The target is the small ribosomal subunit protein bS16 from Myxococcia, a component of the bacterial ribosome. The site is a mostly helical surface with adjoining loops, and the binder is a nanobody.

Target sequence: MTTIRLRRSGGRNEPYYQVVVADSRRARNGRCLEQLGHYAPRGSKSFAIDRERLAFWVQRGARLSRTVAELVARHPAPTEAPAASAAPAAQG

Starting nanobody: QVQLQESGGGLVQAGGSLRLSCAASGNPALLYFMGWYRQAPGKEREFVAAIDIDGNTLYADSVKGRFTISRDNAKNTVYLQMNSLKPEDTAVYYCASIIVSYWGQGTQVTVSS

Co-folded model of the target and the binder:
């Protein structure tokens, strides 16, 4: 099962999360399939995600954890879309 | 690739109700997580509600209890039932494929006092 979820990184005095694609079969190698973005709830208070790569994995059956789903929904791109689709949004 | 078409906007009196619809087509995987956003003149676009393919929902605090998002998976249509409308709900409402942050053309909702 492929999921897109947060993974703690750094973990010490600096809470920092990576948005990662993970597969239970690949967990043994100690690595995610791909890192799609990051979430820094303190420090910079930023959330960023590569929406093209997110779409790629979702098309392959990946599911978002509830936490990632909330972050993605509450942090929409500001009119930003996958590179090829910016014009359609502007033209309405 | 996805296509989104909103409908159901219009003028309504405060305290009234309105139901928005979003007909979606295209890659079904990209329709997995759909939502509604709104933007009032001079304000930033804000999240209203979201729903995934399994029916799990999320709401902005400002609309919780008044708005209900739902979907009909057979028709690939997402709905926003807006009850107890207030003038501050006046905005252009956009249907979105949240995965790709893609928006429809928007539908105007105007709530008169």
């Amino acid at each position: 099962m492929t999921t897109i979820r947060l993974r703690r990184s750094g973990g010490r005095n600096e809470p920092y999360y990576q948005v990662v694609v993970a597969d239970s079969r690949r967990a043994r190698n100690g690595r995610c399939l791909e890192q799609l973005g990051h979430y820094a709830p303190r420090g910079s208070k930023s959330f960023a995600i590569d929406r093209e790569r997110l779409a790629f994995w979702v098309q392959r059956g990946a599911r978002l954890s509830r936490t990632v789903a909330e972050l993605v929904a509450r942090h929409p791109a500001p009119t930003e879309a996958p590179a090829a689709s910016a014009a359609p949004a502007a033209q309405g | 690739q996805v296509q989104l078409q909103e409908s159901g906007g219009g003028l309504v009196q405060a305290g009234g109700s309105l139901r928005l619809s979003c007909a979606a087509s295209g890659n079904p995987a990209l329709l997995y997580f759909m939502g509604w956003y709104r933007q009032a003149p001079g304000k930033e676009r804000e999240f209203v509600a979201a729903i995934d393919i399994d029916g799990n929902t999320l709401y902005a605090d400002s609309v919780k209890g008044r708005f209900t998002i739902s979907r009909d998976n057979a028709k690939n249509t997402v709905y926003l039932q807006m009850n107890s409308l207030k003038p501050e709900d006046t905005a252009v409402y956009y249907c979105a494929s949240i995965i790709v942050s893609y928006w429809g053309q928007g539908t105007q909702v105007t709530v008169s006092s």

Residues are numbered sequentially along each chain, not by an antibody scheme. The site mixes nonpolar residues (L54, A55, V58, L64, A69, V72, A73) with arginines (R51, R63, R66, R74), and the nanobody meets it with all three CDR loops and part of its framework. All structures and binding effects here are predicted by computation, not measured in a laboratory. Each design adds substitutions to the parent, meaning the best design so far.

The first design is A29→G + A50→I. In CDR1, A29 rests against target V58 and Q59, while A50 in CDR2 only grazes target A73. Predicted affinity is far lower. G29 keeps only a faint contact with Q59, and I50 presses on target A69 and A73 as binder I98 loses A73. Glycine may loosen the loop, or the larger residue 50 may crowd its neighbours.

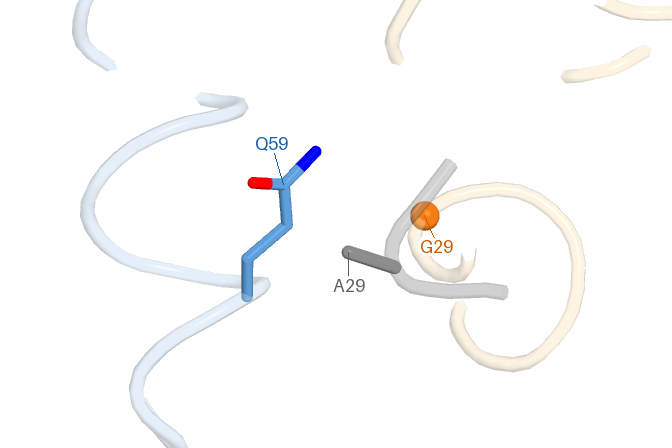
A29→G near target Q59, with the old binder laid onto the new pose, the old side chain in gray, the new in orange and target residues in blue. Throughout, dashed lines are the polar contacts of just the one model drawn; some don't hold up in repeat predictions, and the text doesn't count them.

Next comes A29→S + V100→L. A29 again gives up its place against target V58 and Q59, and V100 in CDR3 scarcely reaches target R51 and A55. This design scores above the start and becomes the parent. S29 keeps Q59, while L100 lies against target R51, E52 and A55. Binder S101 and the I99 backbone gain hydrogen bonds to R51, although binder N27 loses its bond to Q59. A better-seated CDR3 may explain the gain, but neither substitution is tested alone.

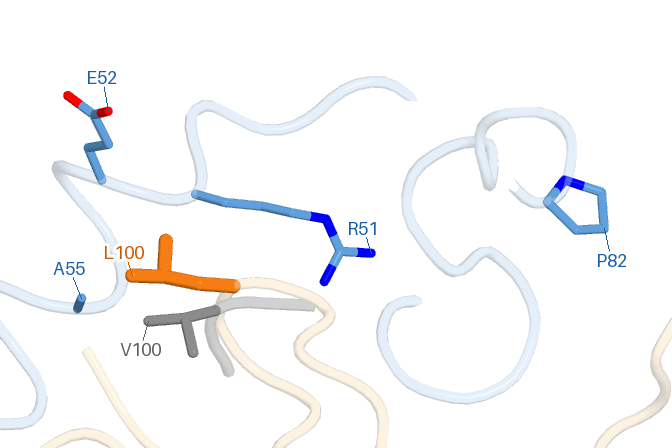
V100→L with target R51, E52, A55 and P82.

D54→G + S101→L replaces two polar residues. D54 in CDR2 forms a salt bridge with target R63, and S101 in CDR3 hydrogen-bonds to target R51 and the A77 backbone. The pair is predicted to be harmless, and the parent stays. G54 makes no lasting contact, while L101 leans on target R51, P76 and A77. Either the lost polar bonds are worth little or the new packing offsets them.

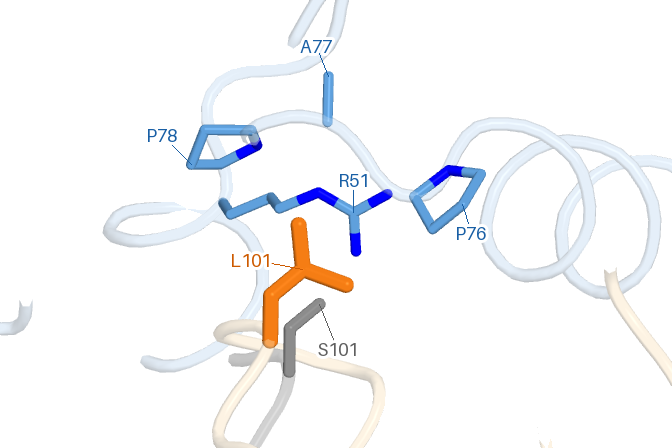
S101→L with target R51, P76, A77 and P78.

D54→W + I98→Y alters the same salt bridge along with CDR3's I98, which packs against target V72 and A73 and bonds to R51 through its backbone. The result is a predicted loss. W54 lies against target R63, Y98 loses V72, and the pose shifts, costing binder I99 and S101 their hydrogen bonds to R51. One or both rings may be too bulky for the earlier fit.

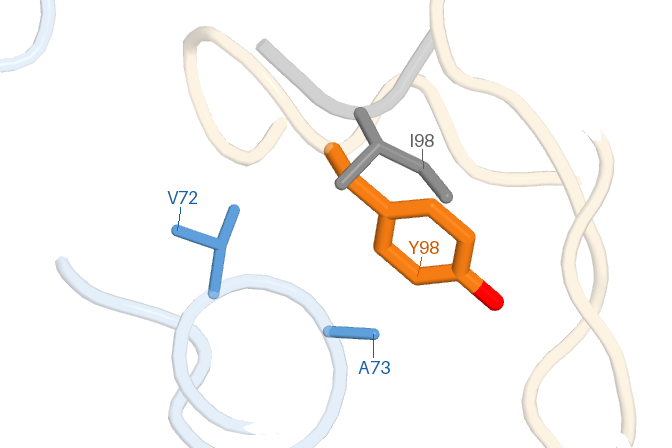
I98→Y with target V72 and A73.

In A50→V + L100→I, the old alanine brushes target A73 and the old leucine covers target R51, E52 and A55. The design scores far below the parent. V50 settles on A73 while binder F33 loses it, and I100 only skims A55. As with isoleucine earlier, a larger residue 50 seems to displace a neighbour from A73, though the lost CDR3 packing may also contribute.

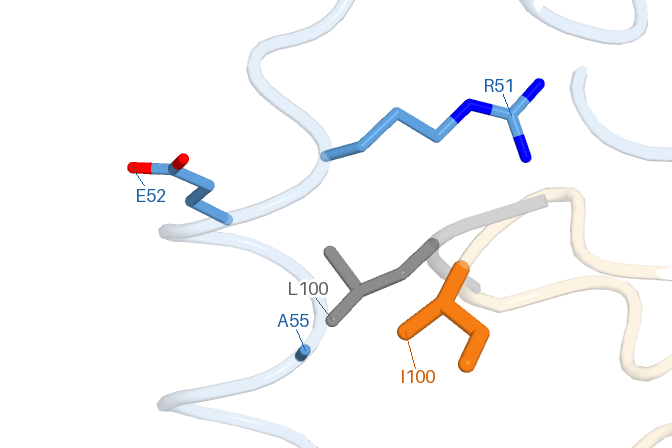
L100→I with target R51, E52 and A55.

Y32→F + L100→V restores the original valine in place of that leucine and removes a hydroxyl from CDR1. Y32 contacts target V58, R63 and L64 and hydrogen-bonds to the L64 backbone. Predicted affinity is lower. F32 retains only V58, and V100 hardly reaches target R51 and A55. The hydroxyl plausibly holds the ring in place, but its effect cannot be separated from the reversion.

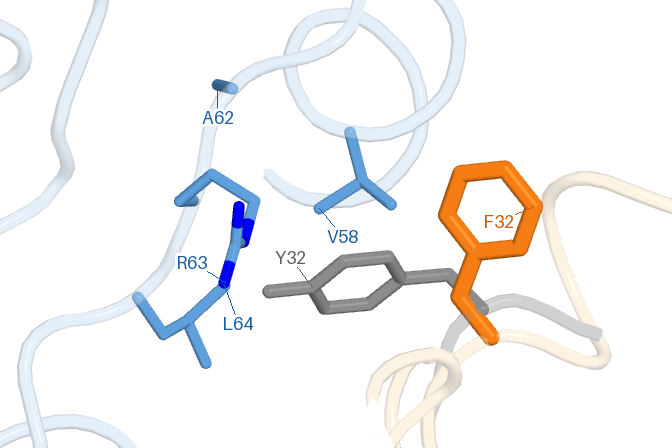
Y32→F with target V58, A62, R63 and L64.

L58→I + Y59→I changes adjacent CDR2 residues. L58 lies along target R66, A69 and E70, and the backbone of Y59 bonds to target R74. The design scores level with the parent and is not kept. I58 holds on to A69 and E70, while I59 loses the hydrogen bond, which suggests that this bond and the R66 packing are dispensable.

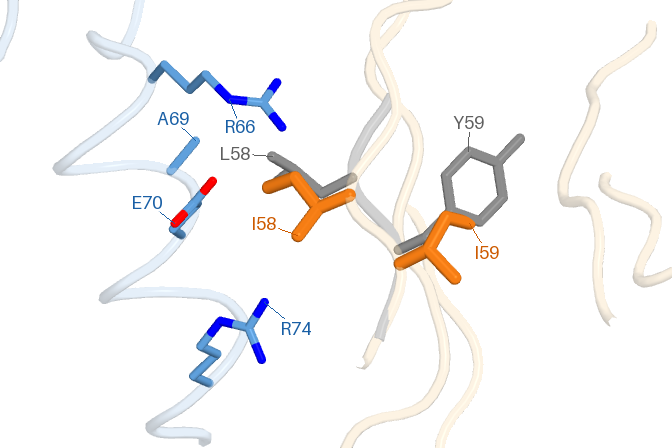
L58→I + Y59→I with target R66, A69, E70 and R74.

Within CDR1, S29→R + F33→I replaces a serine touching target Q59 and a ring resting on target A69 and A73. Predicted affinity is about the same, so the parent stands. R29 adds a hydrogen bond to the Q59 backbone, whereas I33 makes only glancing contact with target L64 and A69. A gain and a loss may cancel, or both may be minor.

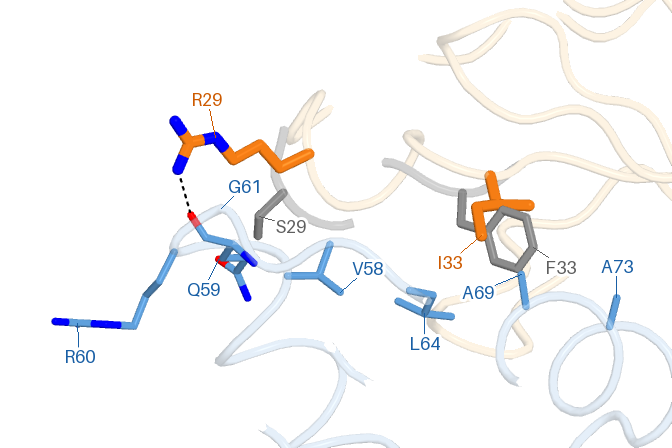
S29→R + F33→I with target residues including Q59, L64, A69 and A73.

I98→V + L100→P changes the CDR3 residues that cover target V72 and A73 and target R51, E52 and A55, respectively. There is no clear predicted gain or loss, and the parent is retained. V98 still meets V72, but P100 has no stable contact. Binder I99 picks up target V58 and L64, which may compensate, so the leucine's contacts appear replaceable.

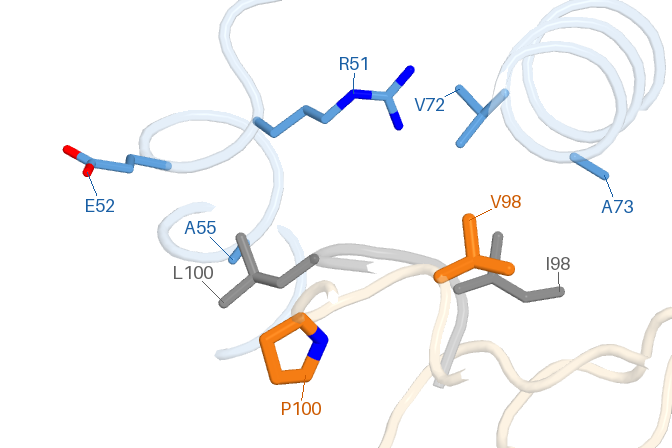
I98→V + L100→P with target R51, E52, A55, V72 and A73.

With I98→L + S101→K, the contacts at stake are the isoleucine's with target V72 and A73 and the serine's hydrogen bonds to target R51 and A77. The pair is predicted to diminish binding. L98 loses V72, and K101 touches R51 and A77 without bonding to either. Leucine's different branching may fit less well, and lysine brings a positive charge near an arginine.

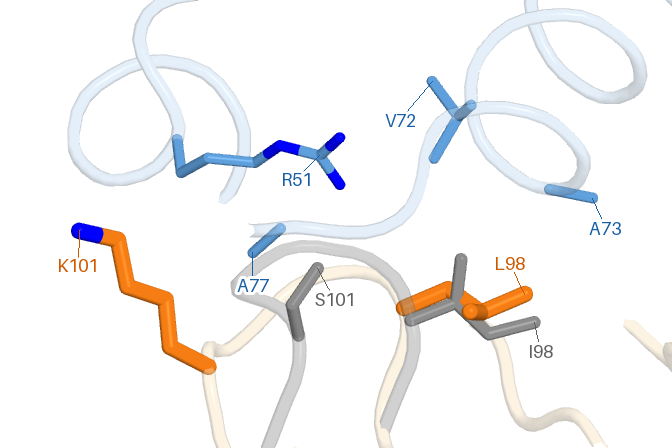
I98→L + S101→K with target R51, V72, A73 and A77, the old binder laid onto the new pose.

D54→K + S101→P reverses the charge facing target R63 and removes the hydroxyl of the serine that bonds to target R51 and A77. It scores alongside the parent and is set aside. K54 has no persistent partner, and P101 rests on A77. That even a charge reversal is tolerated suggests the salt bridge adds little, as is common when water competes for both charges.

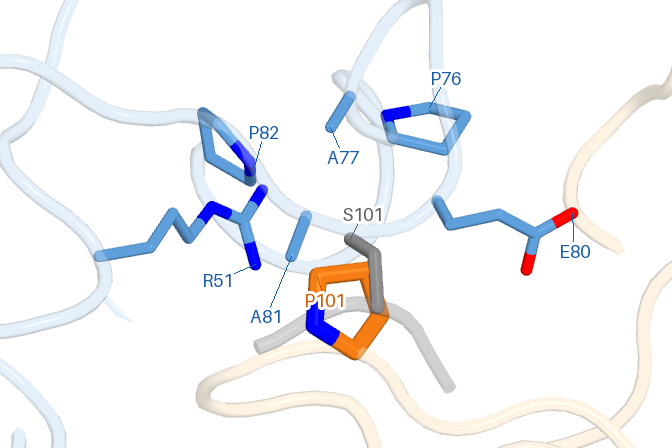
S101→P with target residues including R51, P76 and A77.

L58→R + Y59→T revisits the leucine on target R66, A69 and E70 and the tyrosine whose backbone bonds to target R74. This brings a predicted loss. R58 forms a salt bridge with E70 and a hydrogen bond to the R66 backbone, but also sits near R66's positive charge, while T59 only grazes R74. Repulsion and lost nonpolar packing may outweigh the new bonds.

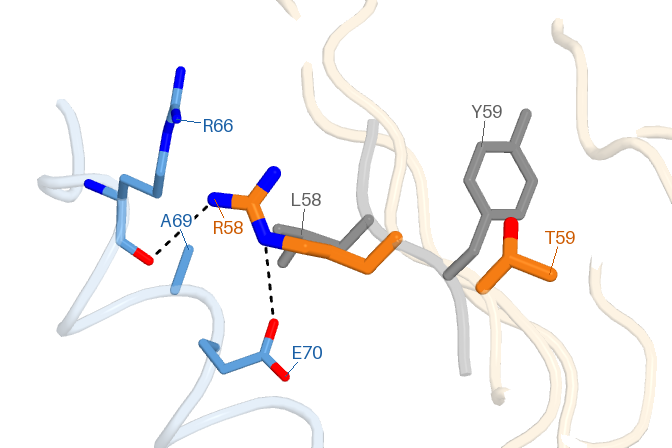
L58→R + Y59→T with target R66, A69 and E70.

F33→V + I98→V shrinks both the ring on target A69 and A73 and the isoleucine on target V72 and A73. The design scores below the parent. V98 preserves the isoleucine's contacts, but V33 no longer holds any steady contact with the target. Since V98 was tolerated in another pairing, the likelier cause is that valine is too short at position 33.

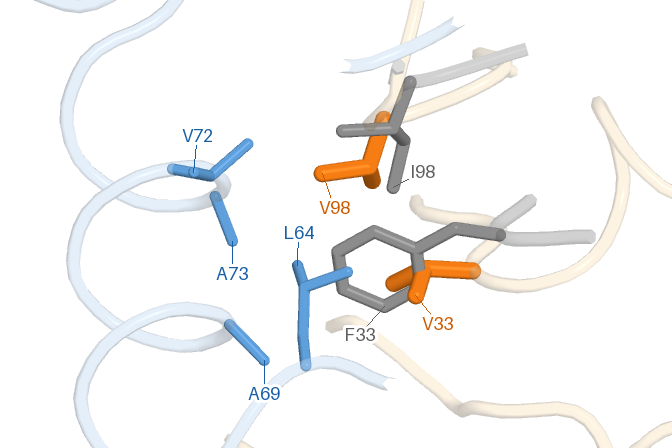
F33→V + I98→V with target L64, A69, V72 and A73.

P28→T + F33→L pairs a CDR1 proline that has no regular target contact with the same ring on target A69 and A73. Predicted affinity is higher, and this design becomes the parent. T28 also stays clear of the target, and L33 keeps only A69. The contacts do not explain the gain. Leucine may fit more comfortably, or removing proline may relax the loop.

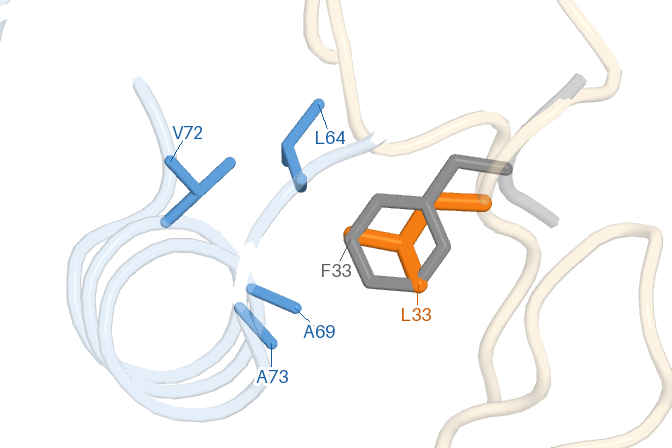
F33→L with target L64, A69, V72 and A73.

D54→G + N56→D moves a negative charge along CDR2, from the partner of target R63 to a position with no settled contact. Predicted affinity is essentially unchanged, and the parent remains. G54 loses the salt bridge and D56 just brushes target R66, again suggesting that the bridge contributes little.

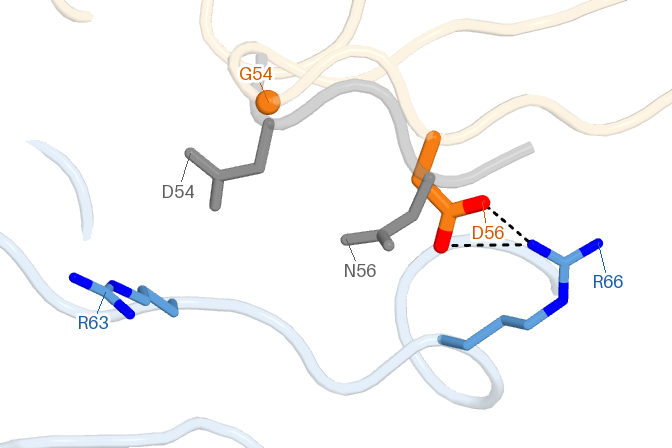
D54→G + N56→D with target R63 and R66.

In Y32→N + I99→L, the tyrosine spans target V58, R63 and L64, and I99 in CDR3 sits on target L54 and A55 with a backbone bond to R51. Together the substitutions are predicted to be harmful. L99 keeps those contacts and adds V58, whereas N32 touches only V58 and loses the bond to the L64 backbone. This echoes Y32→F and points to the missing tyrosine, without isolating it.

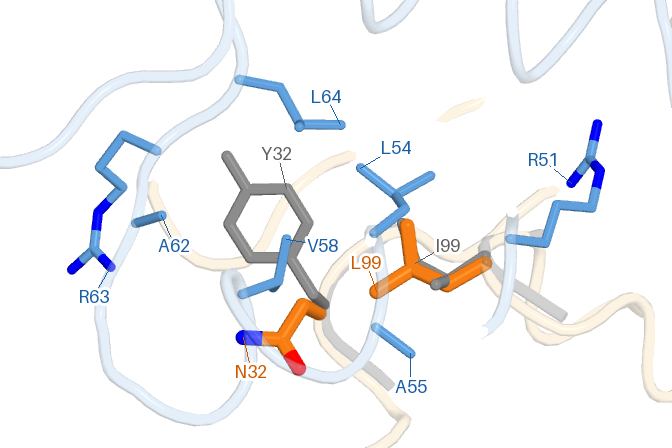
Y32→N + I99→L with target residues including R51, L54, A55, V58, R63 and L64.

I53→F + Y59→W enlarges two CDR2 residues that, in this parent, only skim target R63 and R74, respectively. Predicted affinity is lower. The new rings touch the same residues just as lightly, so the contacts offer no explanation.

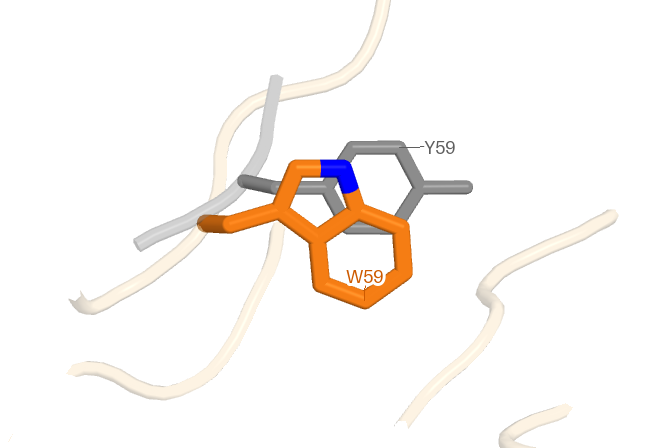
Y59→W, with no target residue close enough to be drawn.

I99→D + L100→Y replaces the aliphatic pair that together covers target R51, E52, L54 and A55. The predicted loss is large. D99 makes only faint contact with R51 and A55 and loses its backbone hydrogen bond, while Y100 finds no stable partner. A charged group probably suits this nonpolar patch poorly, and tyrosine may be too large to fit beside it.

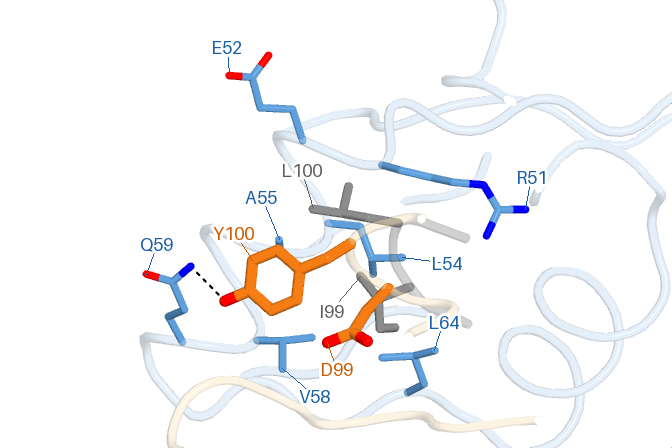
I99→D + L100→Y with target residues including R51, E52, L54 and A55.

The best design overall carries P28→T + A29→S + F33→L + V100→L. Its predicted affinity is higher than that of the starting nanobody, and its interface is modelled with confidence.

Final sequence: QVQLQESGGGLVQAGGSLRLSCAASGNTSLLYLMGWYRQAPGKEREFVAAIDIDGNTLYADSVKGRFTISRDNAKNTVYLQMNSLKPEDTAVYYCASIILSYWGQGTQVTVSS

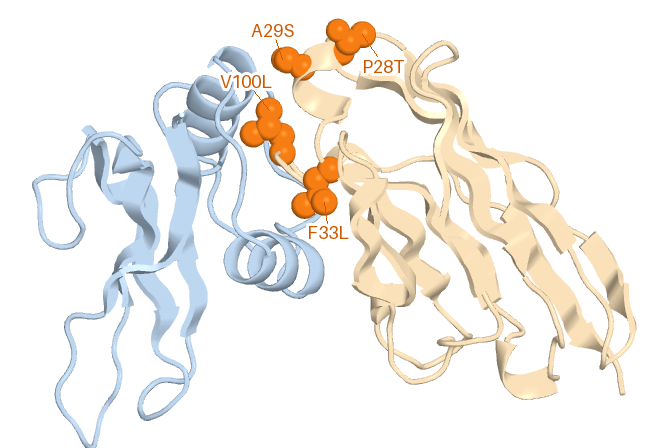
The final complex, with the target in pale blue, the binder in pale orange and the side chains that differ from the start as orange spheres.

Because the substitutions come in pairs, preferences at single positions are inferences. The predictions favor an aliphatic CDR3, with I98 on target V72 and A73, I99 on target L54 and A55, and both backbones bonded to target R51. Leucine suits binder position 100, although proline is tolerated alongside V98. In CDR1 they favor Y32, bonded to the target's L64 backbone, and leucine at 33 against target A69, in combination with T28. Framework Y37, F47 and W103 also meet the target, but are untested.

Binder position 54 can do without its salt bridge, position 29 accepts serine or arginine, and position 101 accepts serine, leucine or proline. The predictions favor keeping binder position 50 as small as alanine and position 58 aliphatic. They argue against valine at 33, tyrosine or leucine at 98, aspartate at 99 beside tyrosine at 100, and positive charges next to target R51 or R66.